# Fitting a minibinder to the helical face of a DUF2218 protein

The surface this binder covered was formed mainly by two helices of its target, a DUF2218 domain-containing protein from Pseudomonadales. Histidines and phenylalanines lay there among arginines and a lysine, offering a mix of hydrogen bonds, oily patches and positive charge.

Target sequence: MLKAIANVETASPSINMKKLLRHFSHKIEVQFDDHIGSASFPFGDAYLEAGESVLAIHVKADDEESMTRLQAVIADHLVRFASKETLTIQWESVTP

Starting minibinder, 89 residues: SPAILAIELRADRILEERSFRGVEMLYRFARRVYRRVRREGRGERGEKELELLREILRKLREILRARDYRVMDRALSEVPDRAFDFLYQ

Computed backbone of the complex, before any changes:
């Protein structure tokens, strides 16, 4: 099980989290409120926490190909939903 | 591909807003992307992208000819999933 985290600085953590999760809600199992959220993709799981100025994104996947795909899906879509700001998304591996 | 991702997201928005103008604008965008990929695309990935774009363009033309919301819902509903599969599978 591979794990990674991105701590994304954004003016609108909760709004951007909800845009991302709502987009996928017709396709996969998602749950969210104003502060936390989750998404269960076929290739891995994402857990999100919206703070005051940071969106914390935790991902887990069984292998590196799935992890790369999950990270790409999340980053590509989040950047587009936050079109009025420039997001920096950097993934840090979590080593057991 | 930034263009295919844009198509995915715009198709979802059109389905939500039920906008024939949105379909027309997406058709023009997809045609521009098709011409660019046809000119610049390479190898098997280029051919798969062209095949996807042909299918998308066919669906968009069907909607524009019919000007019917049921045709829009049916023809456009697959576009986000097909774009996602191309981008990530």
């Amino acid at each position: 099980m591979l794990k990674a985290i991105a701590n994304v600085e954004t003016a609108s953590p909760s709004i951007n989290m909800k845009k991302l999760l709502r987009h996928f809600s017709h396709k996969i199992e998602v749950q969210f409120d104003d502060h936390i959220g989750s998404a269960s993709f076929p290739f891995g799981d994402a857990y999100l926490e919206a703070g005051e100025s940071v969106l914390a994104i935790h991902v887990k996947a069984d292998d590196e190909e799935s992890m790369t795909r999950l990270q790409a899906v999340i980053a590509d879509h989040l950047v587009r939903f936050a079109s009025k700001e420039t997001l920096t998304i950097q993934w840090e591996s979590v080593t057991p | 591909s930034p263009a295919i991702l844009a198509i995915e997201l715009r198709a979802d928005r059109i389905l939500e807003e039920r906008s024939f103008r949105g379909v027309e604008m997406l058709y023009r965008f997809a045609r521009r992307v098709y011409r660019r990929v046809r000119r610049e695309g390479r190898g098997e990935r280029g051919e798969k992208e062209l095949e996807l774009l042909r299918e998308i363009l066919r669906k968009l033309r069907e909607i524009l000819r019919a000007r019917d919301y049921r045709v829009m819902d049916r023809a456009l509903s697959e576009v986000p999933d097909r774009a996602f599969d191309f981008l990530y599978q």

Every structure and binding effect described here was inferred by computation, not observed. Each trial mutated the best design so far, the incumbent, and was compared with it. Mutations always refer to the binder.

## The contact faces of helices 1 and 4

In trial 1, with L9H and D12A, predicted affinity fell steeply. On binder helix 1, Leu9 had rested against the target's His23, Arg80 and Phe81, while binder Asp12 hydrogen-bonded to that same histidine. The variant had no reliable docked position, perhaps because it made an oily contact polar while also deleting a hydrogen bond.

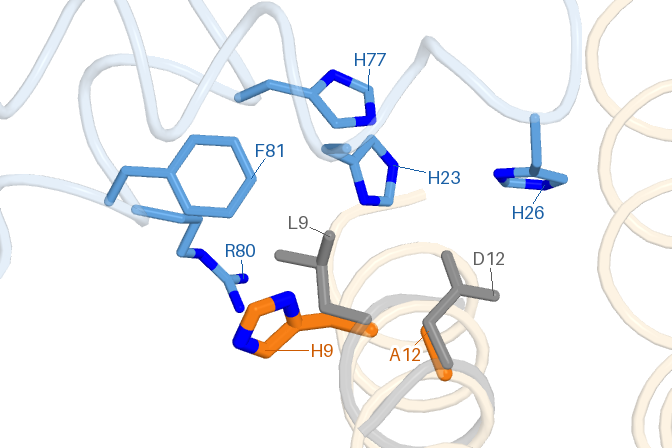
L9H and D12A overlaid on the earlier pose, with old side chains gray, new ones orange, and target residues including His23, Arg80 and Phe81 blue. Here and below, any dashes link polar atoms that lie close in one sampled model; the text goes by what most predictions agree on, which may be fewer bonds.

I read trial 2, F84Y with Y88W, as a large loss for predicted binding. On binder helix 4, Phe84 had nestled among the target's Phe24, Lys27, Phe43 and Val73. Binder Tyr88 had lain along target Arg69, Ala72, Val73 and His77, hydrogen-bonding to Asp76. Either enlarged side chain may have been too bulky, but no dependable complex emerged to show which.

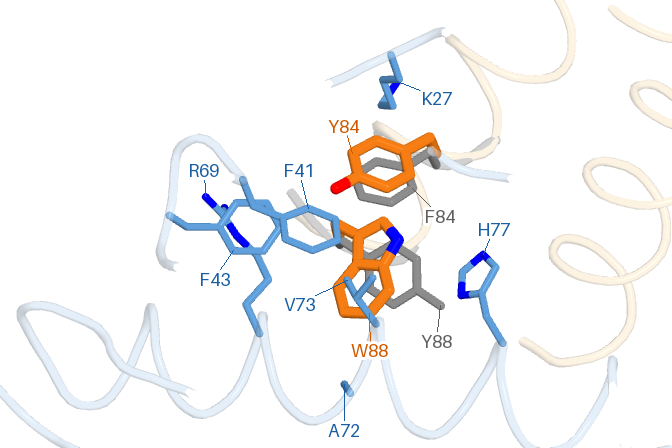
F84Y and Y88W overlaid on the earlier pose, near target Phe43, Arg69 and Val73.

Trial 3, L9Y with F84Y, probably left the binder holding far less tightly, according to the prediction. Both mutations brought hydroxyls into largely nonpolar contacts. Burying a hydroxyl without a partner is costly, though the uncertain docking left that explanation a guess.

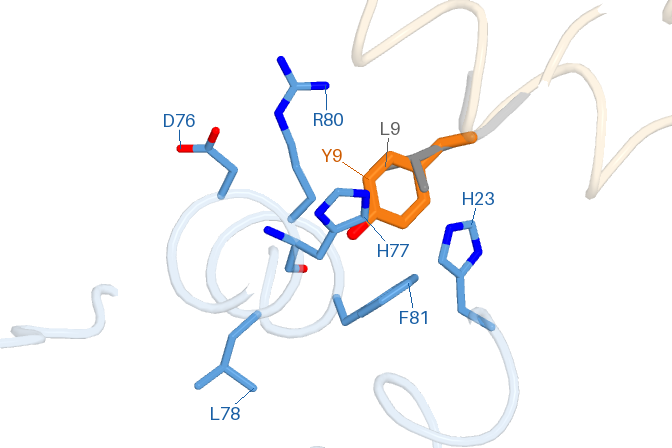
L9Y overlaid on the earlier pose, near target His23, Arg80 and Phe81.

Trial 4 assessed F84N alone, and its computed binding was far weaker than the incumbent's. Small, polar asparagine presumably could not replace an aromatic ring against the target's Phe24, Phe43 and Val73, and the binder found no convincing placement.

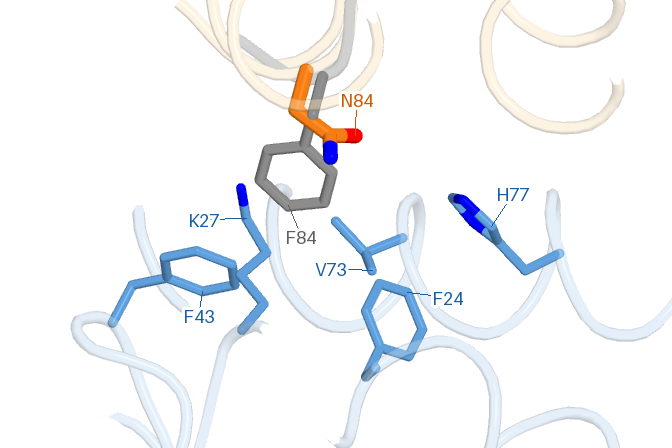
F84N overlaid on the earlier pose, near target Phe24, Phe43 and Val73.

D12P, in trial 5, was predicted to reduce affinity. The docking became uncertain. Proline cannot reproduce aspartate's hydrogen bond to target His23, and it may also have distorted helix 1.

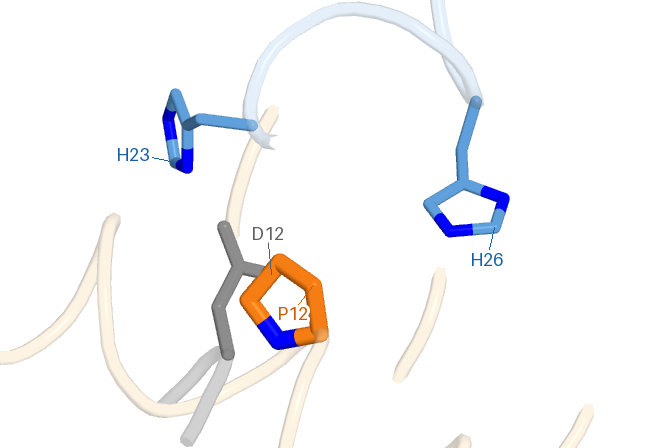
D12P beside target His23 and His26.

The sequence containing L5E, trial 6, bound far more loosely in the model. Binder Leu5 had leaned on the target's Asp76, His77 and Arg80. Glutamate might seem a match for the arginine, but no trustworthy pose appeared, possibly owing to lost nonpolar packing and repulsion from the aspartate.

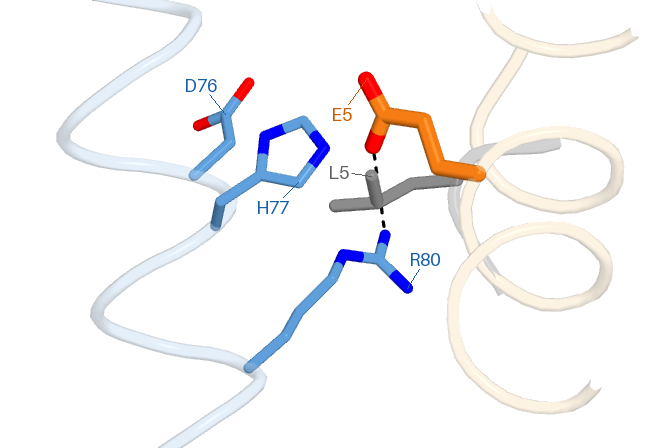
L5E beside target Asp76, His77 and Arg80.

In trial 7, with D12T and Y88F, expected affinity dropped sharply. Phenylalanine kept the ring but lacked the hydroxyl for bonding to target Asp76, while threonine changed the partner of target His23. Without a credible complex, neither could be singled out.

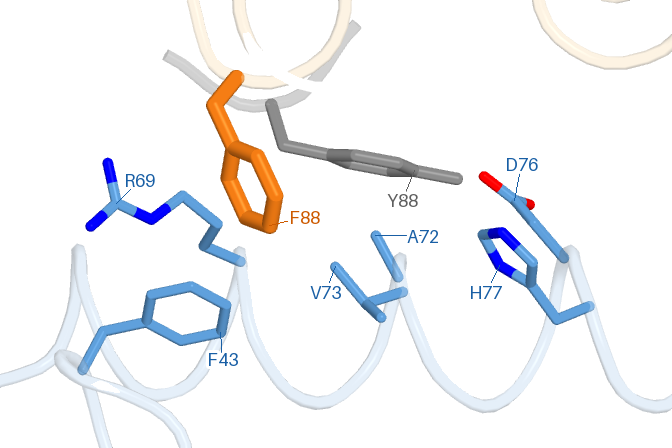
Y88F overlaid on the earlier pose, near target Arg69, Asp76 and His77.

## Position 80 and the histidine patch

As I see it, P80I in trial 8 was a gain for predicted binding. Neither proline nor isoleucine made steady target contact from this helix 4 position. Elsewhere, binder Asp12 gained a salt bridge to target Arg22, binder Pro2 lost its backbone hydrogen bond to target Arg80, and binder Leu9 left target His23. Removing a proline may have steadied the helix. P80I was carried forward.

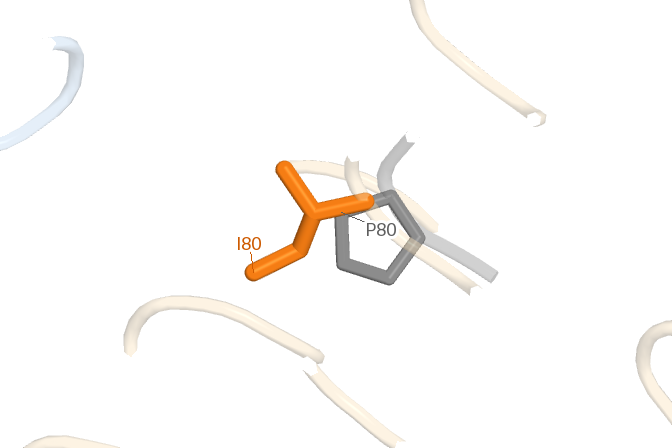
P80I, with no target residue close enough to draw.

Trial 9 combined E8Q, L9R and D85E, which likely loosened the modelled grip a great deal. Binder Glu8 had hydrogen-bonded to target His77, and binder Asp85 had paired with target Lys27. Arginine at position 9 would have put positive charge beside target Arg80, one plausible reason the docking became unreliable.

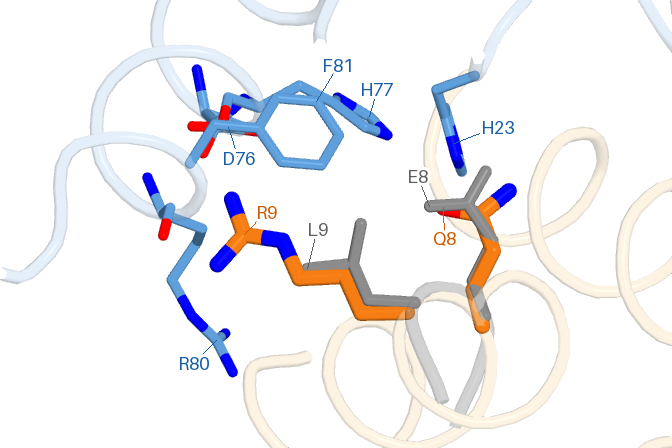
E8Q and L9R overlaid on the earlier pose, near target His23, His77 and Arg80.

Trial 10 examined E8Q with D12K, whose predicted binding was much weaker than the incumbent's. No pose was convincing. Lysine reversed the charge facing target Arg22, and glutamine removed an acid beside target His23 and His77, so either could have contributed.

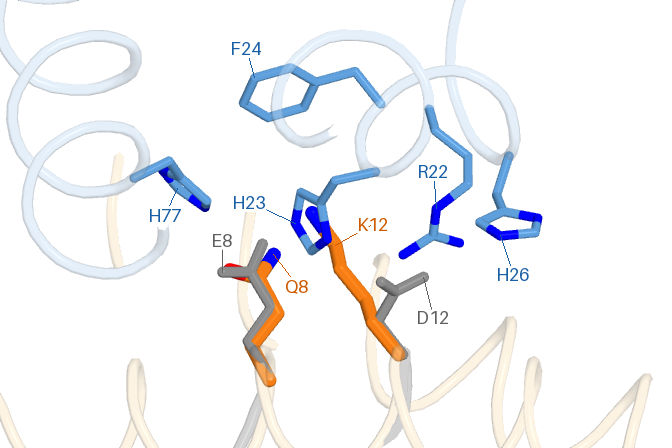
E8Q and D12K overlaid on the earlier pose, near target Arg22, His23 and His77.

L9I, D12S and D81S, in trial 11, were predicted to enhance affinity. Binder Ile9 touched target His77 and Arg80, where leucine had touched Arg80 and Phe81. Binder Ser12 gave up the salt bridge to target Arg22 but hydrogen-bonded to both His23 and His26, and binder Ser81 dropped the bridge to target Lys27.

Nearby, binder Leu15 met target His26, binder Glu16 traded its salt bridge with target Arg22 for packing, and binder Phe84 exchanged target Phe24 for Phe41. A closer fit may have outweighed the lost charge pairs. All three mutations entered the incumbent, their separate contributions unknown.

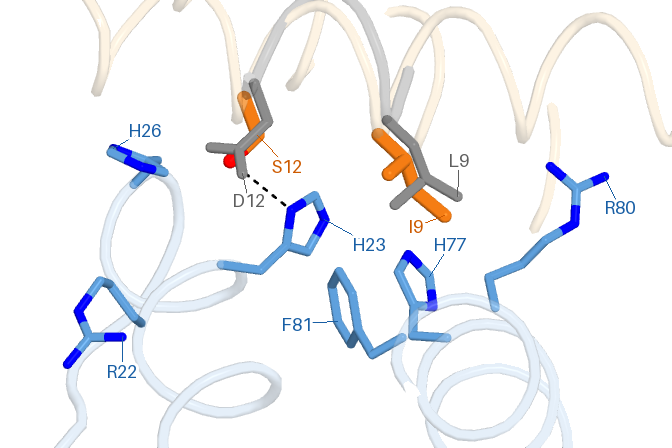
L9I and D12S among target His23, His26, His77 and Arg80.

The trial 12 sequence, containing L5Y, E8D and F84Y, was computed to bind much more loosely. It enlarged two packing residues and shortened the acid that had hydrogen-bonded to target His23 and His77, leaving no dependable pose. F84Y had again appeared in a losing combination, though never by itself.

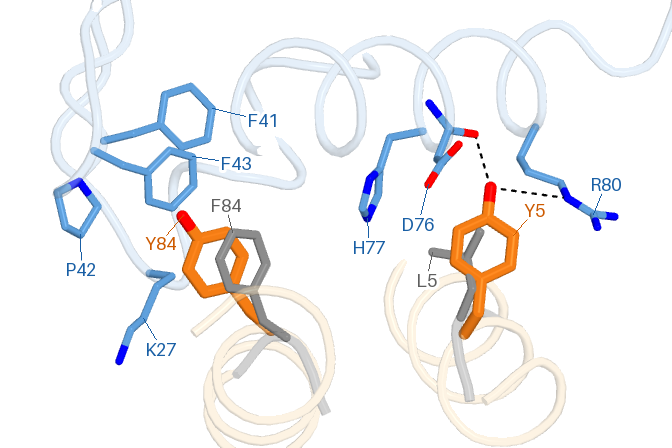
L5Y and F84Y near target Phe41, Phe43, Asp76 and Arg80.

## The Arg22 and His26 edge and its surroundings

In trial 13, with E16D and Y88R, predicted affinity plunged. Binder Glu16 had touched target Arg22 and hydrogen-bonded to His26. The variant could not be placed reliably, perhaps because a flat ring had given way to a positive charge beside target Arg69.

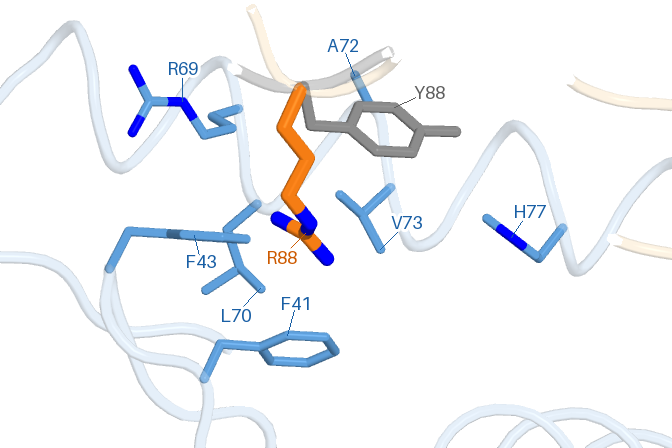
Y88R overlaid on the earlier pose, near target Arg69, Ala72 and Val73.

I take E16L, trial 14, as a heavy loss for modelled binding. Leucine kept neither of glutamate's contacts, and the binder shifted. Its Ser12 lost packing against target His23 and the hydrogen bond to His26, from which binder Leu15 also withdrew. A polar residue at position 16 seemed to secure this edge.

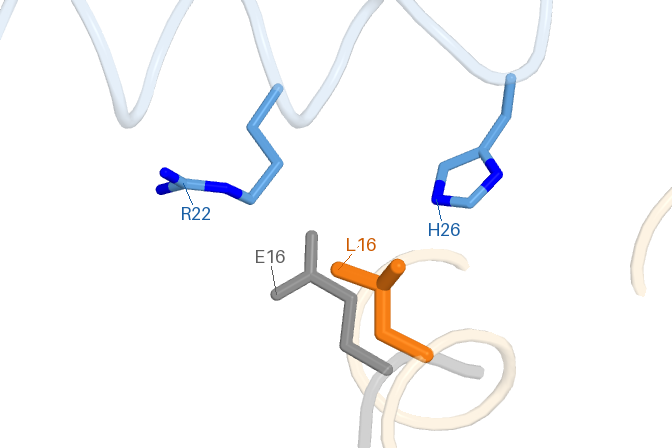
E16L beside target Arg22 and His26.

A75L, in trial 15, probably left binding about as tight, going by the prediction. Neither side chain at this helix 4 position steadily touched the target, which may explain the indifference. The incumbent stayed.

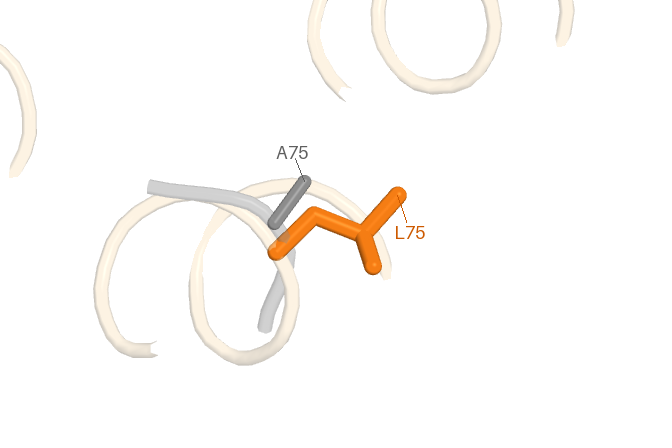
A75L, with no target residue close enough to draw.

Trial 16 tested L5F with F84V, and computed binding was far below the incumbent's. Phenylalanine added bulk against target Asp76, His77 and Arg80, while valine removed the ring from beside target Phe41 and Phe43. Crowding or a cavity could explain the unresolved docking.

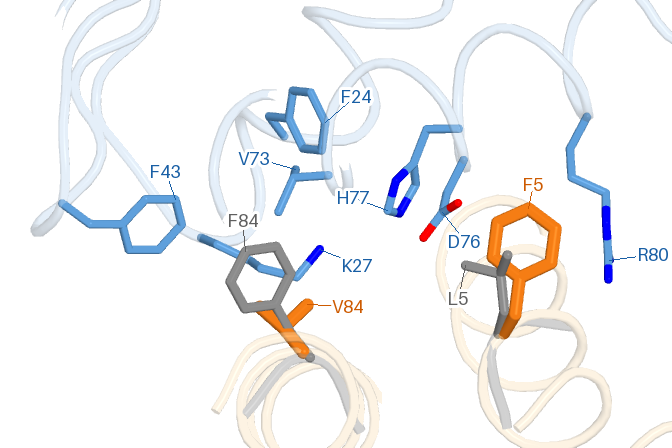
L5F and F84V overlaid on the earlier pose, near target Phe43, Val73 and Arg80.

E16D with S77K, in trial 17, was predicted to enhance affinity greatly. Binder Asp16 kept glutamate's packing against target Arg22 and its hydrogen bond to His26. Binder Lys77 only grazed that histidine, where serine had made no steady contact, and binder Ser12 lost its bond to it. These modest changes did not explain so large a gain. Both mutations were kept, and the result cast suspicion on Y88R for the loss in trial 13.

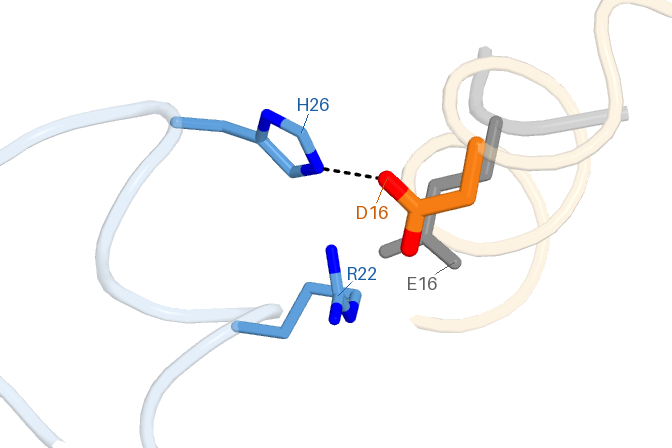
E16D beside target Arg22 and His26.

The sequence containing L15Y, trial 18, bound more loosely in the prediction. Tyrosine rested against target His26 as leucine had, and binder Ser12 even regained its hydrogen bond there, so the contacts offered no clear reason.

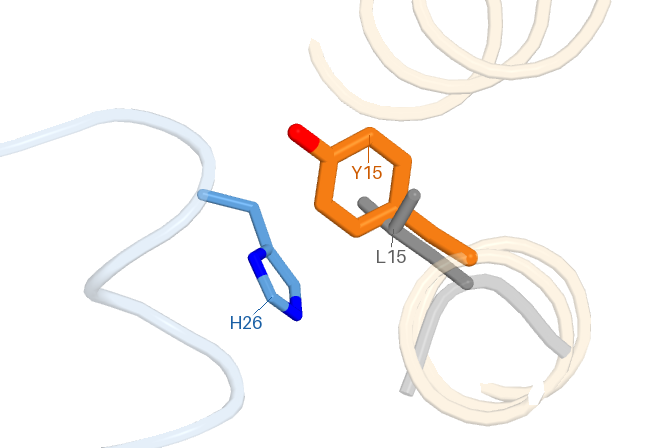
L15Y beside target His26.

In trial 19, with A3G and G22A, computed affinity fell a long way. Neither position, in helices 1 and 2 respectively, steadily touched the target before or after. Yet target Arg80 lost its packing with binder Leu5 and its hydrogen bond to the backbone of binder Pro2, which had returned in the incumbent. Binder Glu8 also stopped resting on target His23. Altered flexibility or internal packing may have displaced helix 1.

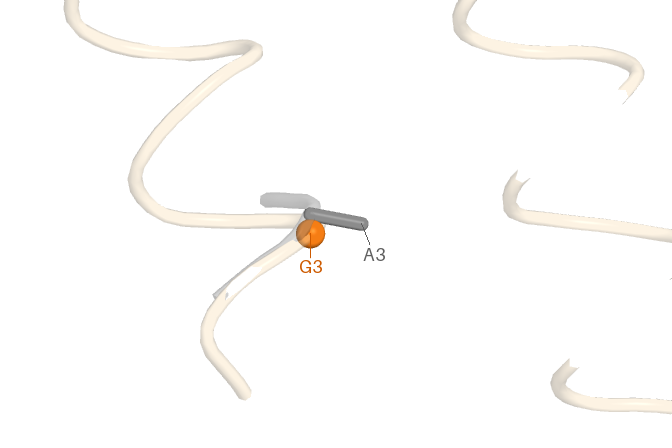
A3G, with no target residue close enough to draw.

## The interface as a whole

The best design came from trial 17 and carried L9I, D12S, E16D, S77K, P80I and D81S. It was predicted to bind far better than the start. In its confidently modelled interface, binder Ile80 did reach target His26, and binder Ser81 hydrogen-bonded to target Lys27.

Final sequence: SPAILAIEIRASRILDERSFRGVEMLYRFARRVYRRVRREGRGERGEKELELLREILRKLREILRARDYRVMDRALKEVISRAFDFLYQ

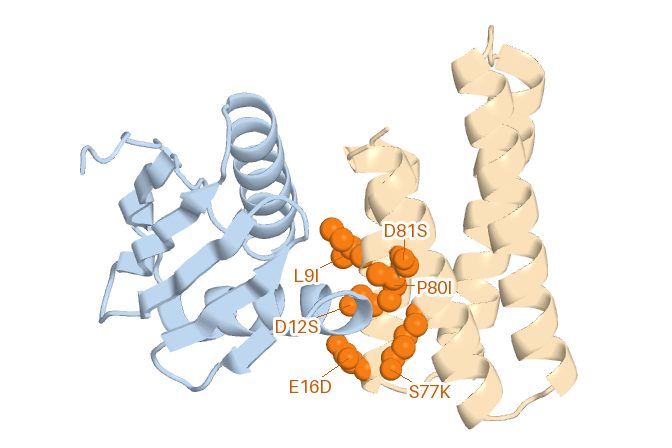
The final complex, with the target pale blue, the binder pale orange and side chains that differ from the start as orange spheres.

On binder helix 4, the predictions favored two aromatic anchors: Phe84 against the target's phenylalanines and Val73, and Tyr88 within hydrogen-bonding reach of target Asp76. They preferred isoleucine to proline at position 80, and the best design retained Asp85 opposite target Lys27.

On binder helix 1, they favored aliphatic side chains at positions 5, 9 and 15, with polar partners for the target's histidines at 8, 12 and 16. Ile9, Ser12 and Ser81 were supported only as a group, as were Asp16 and Lys77.

The clearest things to avoid, from single mutations, were an acid at 5, proline at 12, tyrosine at 15, leucine at 16 and a small polar residue at 84. Overall, the predictions favored preserving the nonpolar anchors while adjusting the polar contacts around them.